The target was a DUF4186 family protein from the Terrabacteria group, and the sequence used may be only one domain of it. The site spanned several helices and their adjoining loops, including both ends of the chain, and offered a mixture of aromatic, aliphatic and charged side chains.

Target sequence: MERIRQHAEDFISKREAPAYIANDGKQTPMRGHPVFIAQHATATCCRECIRKWHKMQPGKELSQVQQEYLVDVIMTWIQKEMERH

The starting design was a helical minibinder of 93 residues: SELEEAVAEAAGLSVEEYRELVRRGRVQSPLALLAIQGLRSLSAEQLARIVRALARRSPEDARDFVAAVAREARYLAEGRRRLREMVREVERQ

Modelled complex:
């Protein structure tokens, strides 16, 4: 899970954290990586979803604390899904 | 609130346990907790209670919740089936 967490941190910092995202709602693929699956399942896949479900102001870069929260949500979801049979 | 009660019950928590998670910064809203728990595990009764509580606060939020439930049922099933394989592949590298 260490690599998965590193990828989640990278995806959030690069694709969600910026104050402006030209194609918000299209920056997270639907398939191809566990983190992408988790982002769609936890509503962390775009800034509009993050605003609605996680109450984070759009139009500002996400703080480090906000980014860590989103990564923790993603990792929690993946861990729970890995524990299912 | 009624929304807090419906969400906490669906997650298997008391309202106080839910509020403690919020106080510690583990969740930012009732809906975030449901997203983390997985929307596919909700019974029809739980869904109806949550939708009613959301609609009284915000018809838009109720509509978005219903759309999220539908999205989970339709778009994430394949990803969930392959999740273990994807995790193993990423961690091997």
């Amino acid at each position: 899970m260490e690599r998965i967490r590193q990828h989640a941190e990278d995806f959030i910092s690069k694709r969600e954290a910026p104050a402006y995202i030209a194609n918000d709602g299209k920056q997270t693929p639907m398939r191809g990586h566990p983190v992408f699956i988790a982002q769609h399942a936890t509503a962390t896949c775009c800034r509009e979803c993050i605003r609605k479900w996680h109450k984070m102001q759009p139009g500002k870069e996400l703080s480090q604390v906000q980014q860590e929260y989103l990564v923790d949500v993603i990792m929690t979801w993946i861990q729970k899904e890995m524990e299912r049979h | 609130s009624e929304l807090e009660e419906a969400v906490a019950e669906a997650a298997g928590l008391s309202v106080e346990e839910y509020r403690e998670l919020v106080r510690r910064g583990r969740v930012q809203s009732p809906l975030a907790l449901l997203a983390i728990q997985g929307l596919r595990s909700l019974s029809a009764e739980q869904l109806a209670r949550i939708v009613r509580a959301l609609a009284r606060r915000s018809p838009e939020d109720a509509r978005d919740f219903v759309a999220a439930v539908a999205r989970e049922a339709r778009y994430l099933a394949e990803g969930r089936r392959r999740l273990r394989e994807m995790v193993r592949e990423v961690e091997r590298q």

Nothing was measured experimentally; all structures and effects on binding were computational predictions. Each design was made from the best so far, called the baseline, and compared with it.

The first substitution, A32L, enlarged an alanine in binder helix 3 that lay just within reach of the target's Trp53, His54 and Tyr69. The variant was predicted to bind more weakly than the baseline. It could not be placed reliably on the target, perhaps because leucine was too bulky for the space among those rings.

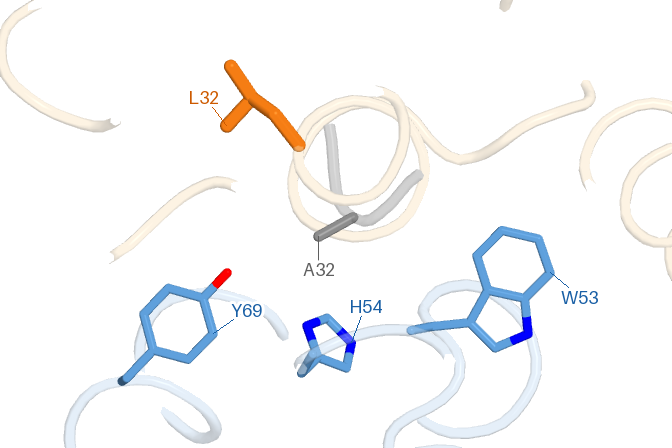
A32L beside target Trp53, His54 and Tyr69, with the old side chain in gray, the new one in orange and target residues in blue. In every panel, a dashed line is a polar contact in that particular model; some don't hold up in repeat predictions, and the text doesn't count them.

V87Y replaced a valine in binder helix 6 that rested against target Pro34 and Met82. The predicted effect on binding was unfavorable. No dependable model of the complex emerged, but a surface fitted to a compact aliphatic group may have had no room for a phenol.

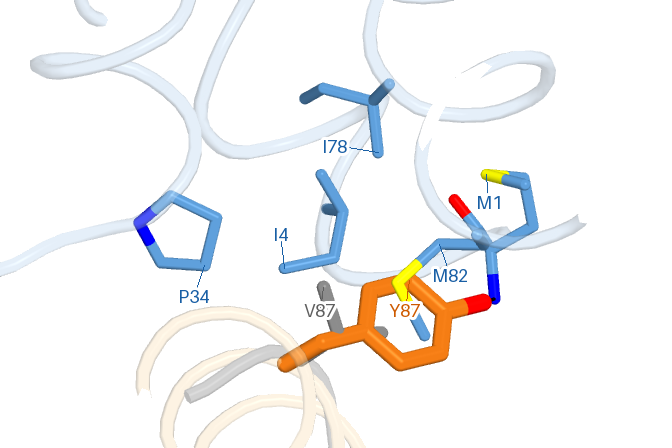
V87Y with target Ile4, Pro34, Ile78 and Met82.

Farther along that helix, E91H changed a glutamate that hydrogen-bonded to the target backbone from Met1 through Ile4 and lay against Met1, Arg3 and Ile4. In the calculations, this variant performed worse than the baseline. Histidine still touched Met1 and Ile4 but hydrogen-bonded only to Met1. The first turn of a helix exposes backbone NH groups, and the carboxylate had probably capped this one better than an imidazole could.

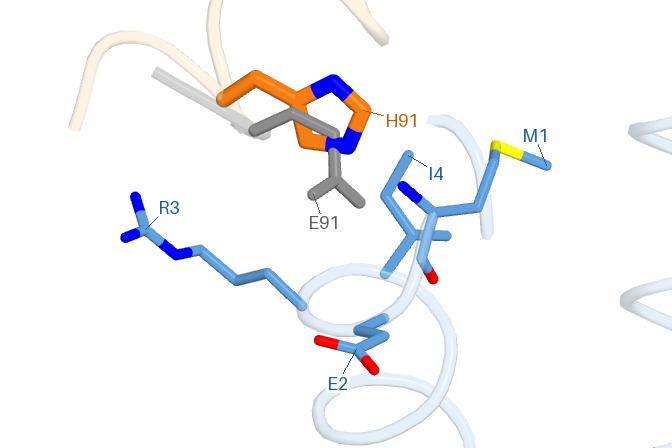
E91H beside target Met1, Glu2, Arg3 and Ile4.

E91Y exchanged the same backbone-bonded glutamate for tyrosine. Predicted binding was far weaker than the baseline's, and the binder's placement became uncertain. A large neutral ring was presumably a poor substitute for a negative charge at the positive end of a helix.

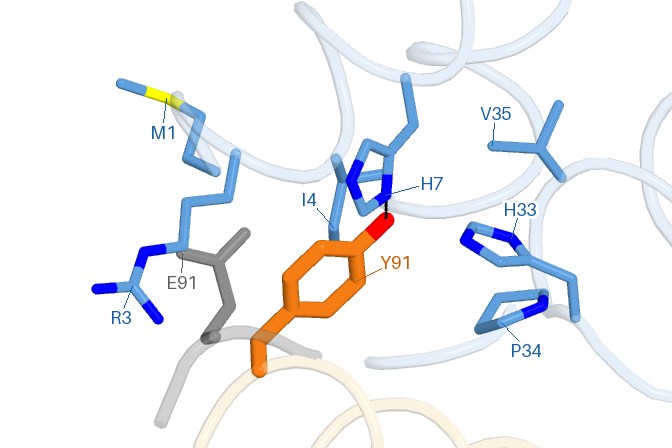
E91Y with target residues including Met1, Arg3, Ile4 and Pro34.

A35G+F65M altered binder Ala35, which sat against target Thr42 and Trp53, and Phe65 in helix 5, which only grazed Trp53. The computed effect on binding was unfavorable. Neither new residue kept a steady contact, and other binder residues lost packing against target Trp53, His54 and Val73. Glycine both removes a methyl group and tends to loosen a helix, although its effect could not be separated from that of the methionine.

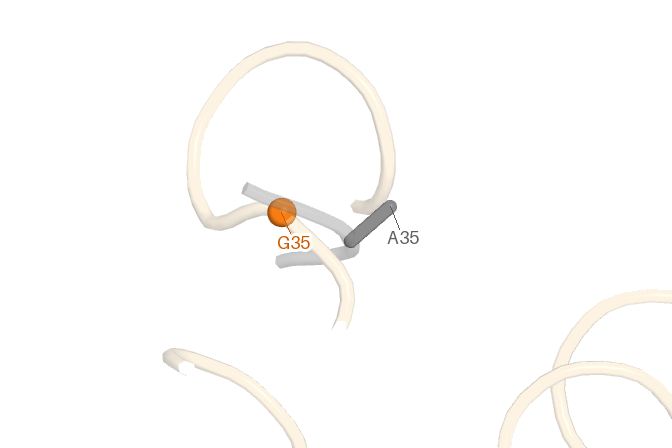
A35G, with the old binder superimposed on the new pose and no target residue near enough to draw.

R84Q replaced a binder arginine in helix 6 that touched target Met82 and hydrogen-bonded to the backbone of Met82 and of the target's own Arg84. The variant was predicted to perform on par with the baseline and was not kept. Glutamine preserved those interactions and added a bond to the backbone of target Glu81, suggesting that the positive charge was dispensable.

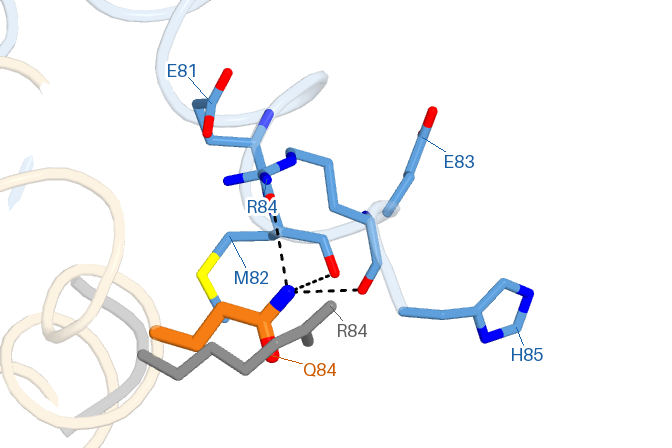
R84Q beside the target segment from Glu81 to His85.

R84E reversed the charge of that same binder arginine. Modelled binding was comparable to the baseline's, and the arginine stayed. Glutamate leaned on target Met82 without any backbone hydrogen bonds, so those bonds apparently contributed little.

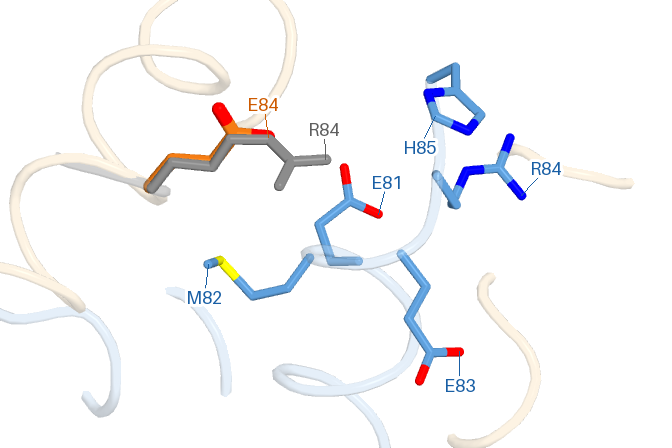
R84E beside the target segment from Glu81 to His85.

F65Y+E91R added a hydroxyl to the binder ring near target Trp53 and put arginine in place of the glutamate at the target's amino terminus. The predicted effect was strongly unfavorable, with no trustworthy arrangement of the complex. A cation would be expected to suit the start of a helix poorly, though F65Y may also have contributed.

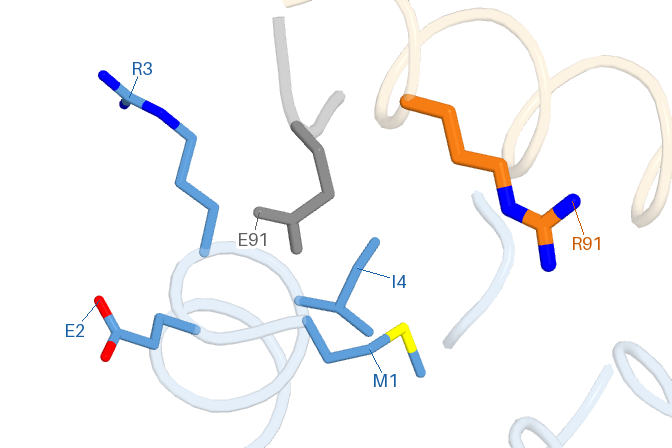
E91R, with the variant superimposed on the earlier design's pose, beside target Met1 through Ile4.

E91A cut the same glutamate back to a methyl group. This variant performed far worse than the baseline in the prediction and could not be positioned with confidence. Since alanine could hardly cause crowding, loss of the carboxylate was the likeliest common explanation at position 91.

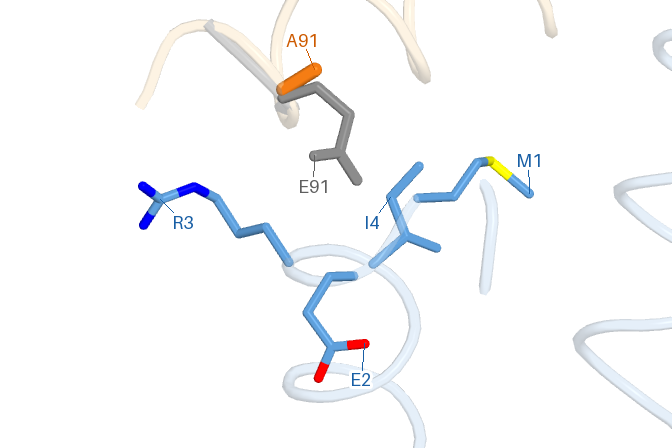
E91A beside target Met1, Glu2, Arg3 and Ile4.

Q28H changed a binder loop glutamine that lay against target His54 and Tyr69. The variant was expected to bind about as well as the baseline and was not retained. Histidine kept only the Tyr69 contact, while binder Ile36 gained one with target Thr76; these small changes may have offset each other.

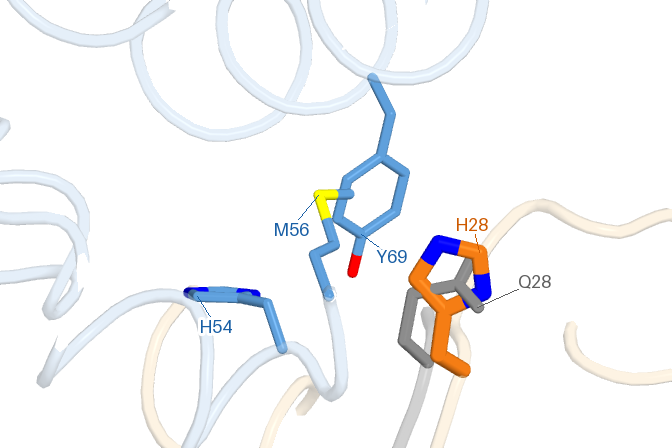
Q28H with target His54, Met56 and Tyr69.

Q28R put arginine in place of that glutamine, beside the same target rings. The predicted effect on binding was strongly favorable, and this design became the baseline. Arg28 hydrogen-bonded to the backbone of target His54 and Lys55, packed against His54, Met56 and Tyr69, and bonded to Tyr69 through its own backbone. Its long chain probably carried the guanidinium to carbonyl oxygens beyond the reach of glutamine or histidine. The gain came despite a lost salt bridge between binder Arg80 and target Glu81.

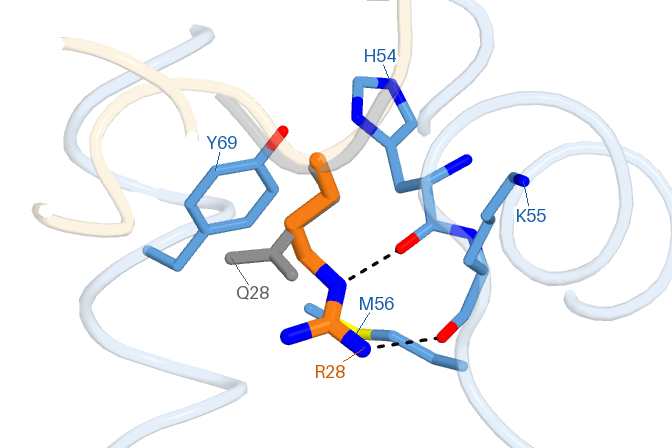
Q28R with target His54, Lys55, Met56 and Tyr69.

A32S added a hydroxyl to the binder alanine that skirted target Trp53, His54 and Tyr69. The variant was computed to perform better than the baseline and replaced it. Ser32 hydrogen-bonded to His54 and Tyr69 and formed a main-chain bond with Trp53, while binder Leu39 and Phe65 settled against that tryptophan. Unlike leucine, serine seemed small enough to fit, and it could also engage the polar edges of the rings.

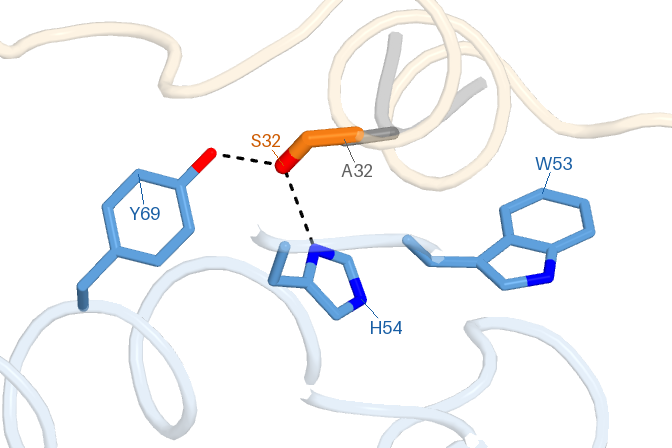
A32S with target Trp53, His54 and Tyr69.

R28L exchanged the binder arginine bonded to the backbone of target His54 and Lys55 for leucine. Predicted binding was far weaker than the baseline's. Leucine retained packing against His54 and Tyr69 and the main-chain bond to Tyr69, but lost the side-chain hydrogen bonds and the Met56 contact. Hydrophobic contact alone appeared unable to replace them.

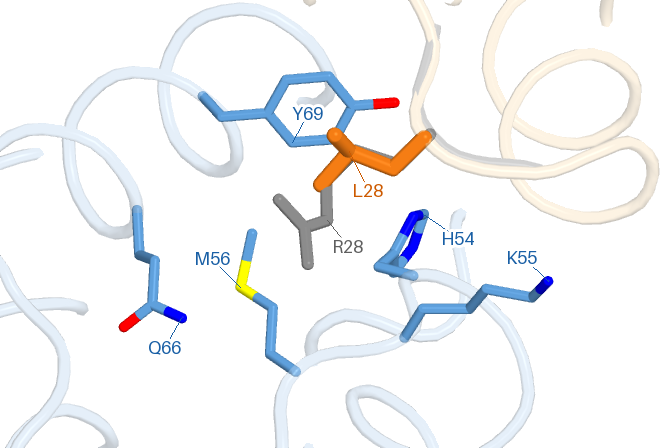
R28L with target His54, Lys55, Met56, Gln66 and Tyr69.

V27F enlarged the neighboring binder valine, which made only glancing contact with target Tyr69. The modelled effect on binding was strongly unfavorable. Phenylalanine found no stable partner, and the main-chain bonds from binder Arg28 to target Tyr69 and from binder Ser32 to target Trp53 disappeared. The ring may have displaced the loop.

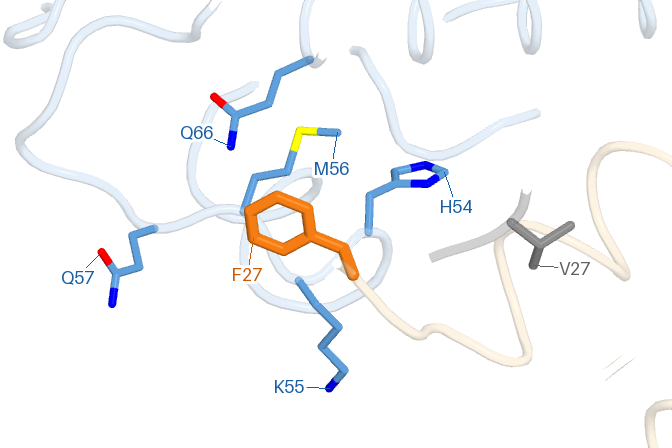
V27F, with the old binder superimposed on the new pose, near target His54 through Gln57 and Gln66.

I36R+R84Q changed Ile36 in binder helix 3, which touched target Val73 and Thr76, together with the binder arginine beside target Met82. The variant was predicted to outperform the baseline, and both substitutions were carried forward. Arg36 kept the isoleucine's contacts and added a hydrogen bond to target Tyr69 and a main-chain bond with Trp77. Gln84 bonded to the backbone of target Glu81 and Arg84. Elsewhere, binder Gln37 reached target Lys80, and binder Glu72 hydrogen-bonded to Trp77. Because R84Q alone had made little difference earlier, Arg36, with its aliphatic stem and polar tip, was the likelier contributor, although it was never tested alone.

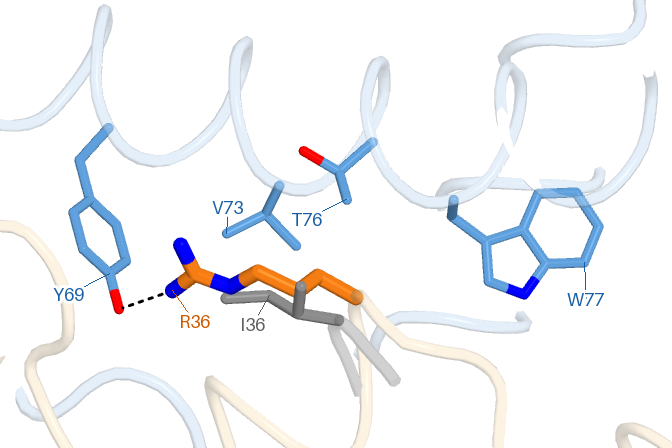
I36R with target Tyr69, Val73, Thr76 and Trp77.

L39A shortened a binder loop leucine that now only brushed target Trp53. Computed binding was weaker than the baseline's. Alanine made no lasting contact, and binder Arg36, Gln37 and Arg80 lost interactions with target Trp77, Lys80 and Glu81, respectively. The leucine's marginal contact did not explain this; it may have supported the local fold.

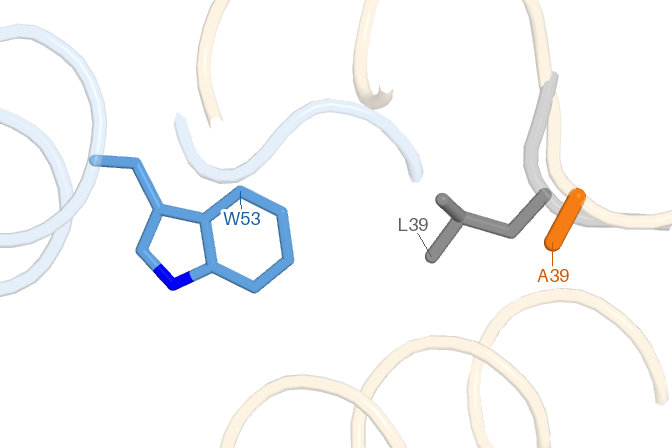
L39A beside target Trp53.

R26P+R28P placed prolines at binder Arg26, on the fringe of target Tyr69, and Arg28, which gripped the backbone of target His54 and Lys55. The predicted effect on binding was unfavorable. Pro26 lay against target Val65 and Tyr69, and Pro28 against His54 and Lys55, but the hydrogen bonds of position 28 were gone. Proline has no hydrogen-bond donor and restricts the backbone, which offered a plausible reason without apportioning the loss between the substitutions.

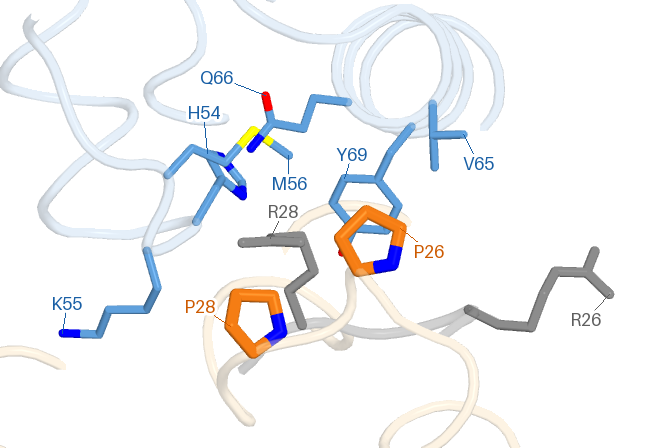
R26P+R28P with target His54, Lys55, Met56, Val65 and Tyr69.

E72W replaced a glutamate in binder helix 5 that touched target Ala41 and hydrogen-bonded to Trp77. In the model, the variant performed far worse than the baseline. Tryptophan contacted target Ala41 and Trp53 but gave up the Trp77 bond, and binder Arg36 and Arg80 lost their links to target Trp77 and Glu81. Added bulk probably could not compensate for a missing acceptor at the target's indole NH.

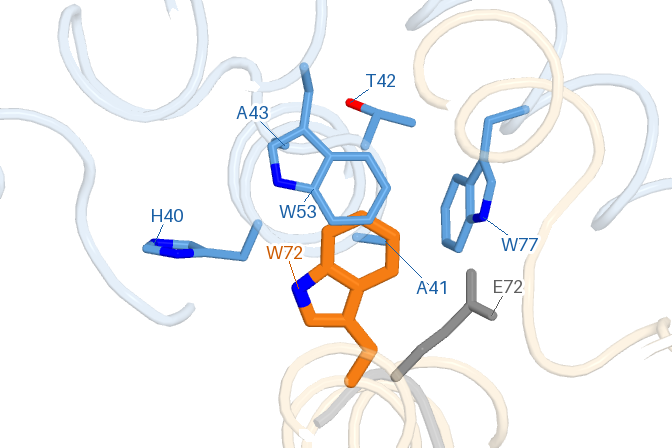
E72W with target His40, Ala41, Trp53 and Trp77.

The best design overall carried Q28R+A32S+I36R+R84Q. Its interface was modelled with confidence, and it was predicted to bind far better than the starting design.

Final sequence: SELEEAVAEAAGLSVEEYRELVRRGRVRSPLSLLARQGLRSLSAEQLARIVRALARRSPEDARDFVAAVAREARYLAEGRRRLQEMVREVERQ

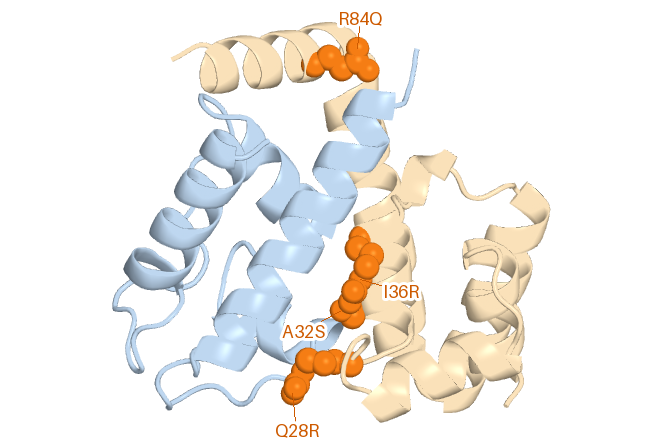
The final complex, with the target in pale blue, the binder in pale orange and the side chains changed by Q28R+A32S+I36R+R84Q as orange spheres.

The predictions favored a binder that made well-placed hydrogen bonds within a closely packed interface. Around target Trp53, His54 and Tyr69, this meant a long donor, arginine, at binder position 28, a small hydroxyl at 32 and probably another arginine at 36. Carboxylates were preferred at 91, against the start of the target's first helix, and at 72, facing target Trp77. Binder Leu31, Ala35 and Ala68 supplied nonpolar contact with target Trp53, as did Leu83, Met86, Val87 and Val90 with target Pro34, though most of these were never varied. Binder position 84 tolerated a positive, neutral or negative side chain. The predictions disfavored added bulk at 27, 32, 72 and 87, truncation of Leu39, leucine at 28, the paired loop prolines, A35G combined with F65M, and every tested replacement of Glu91.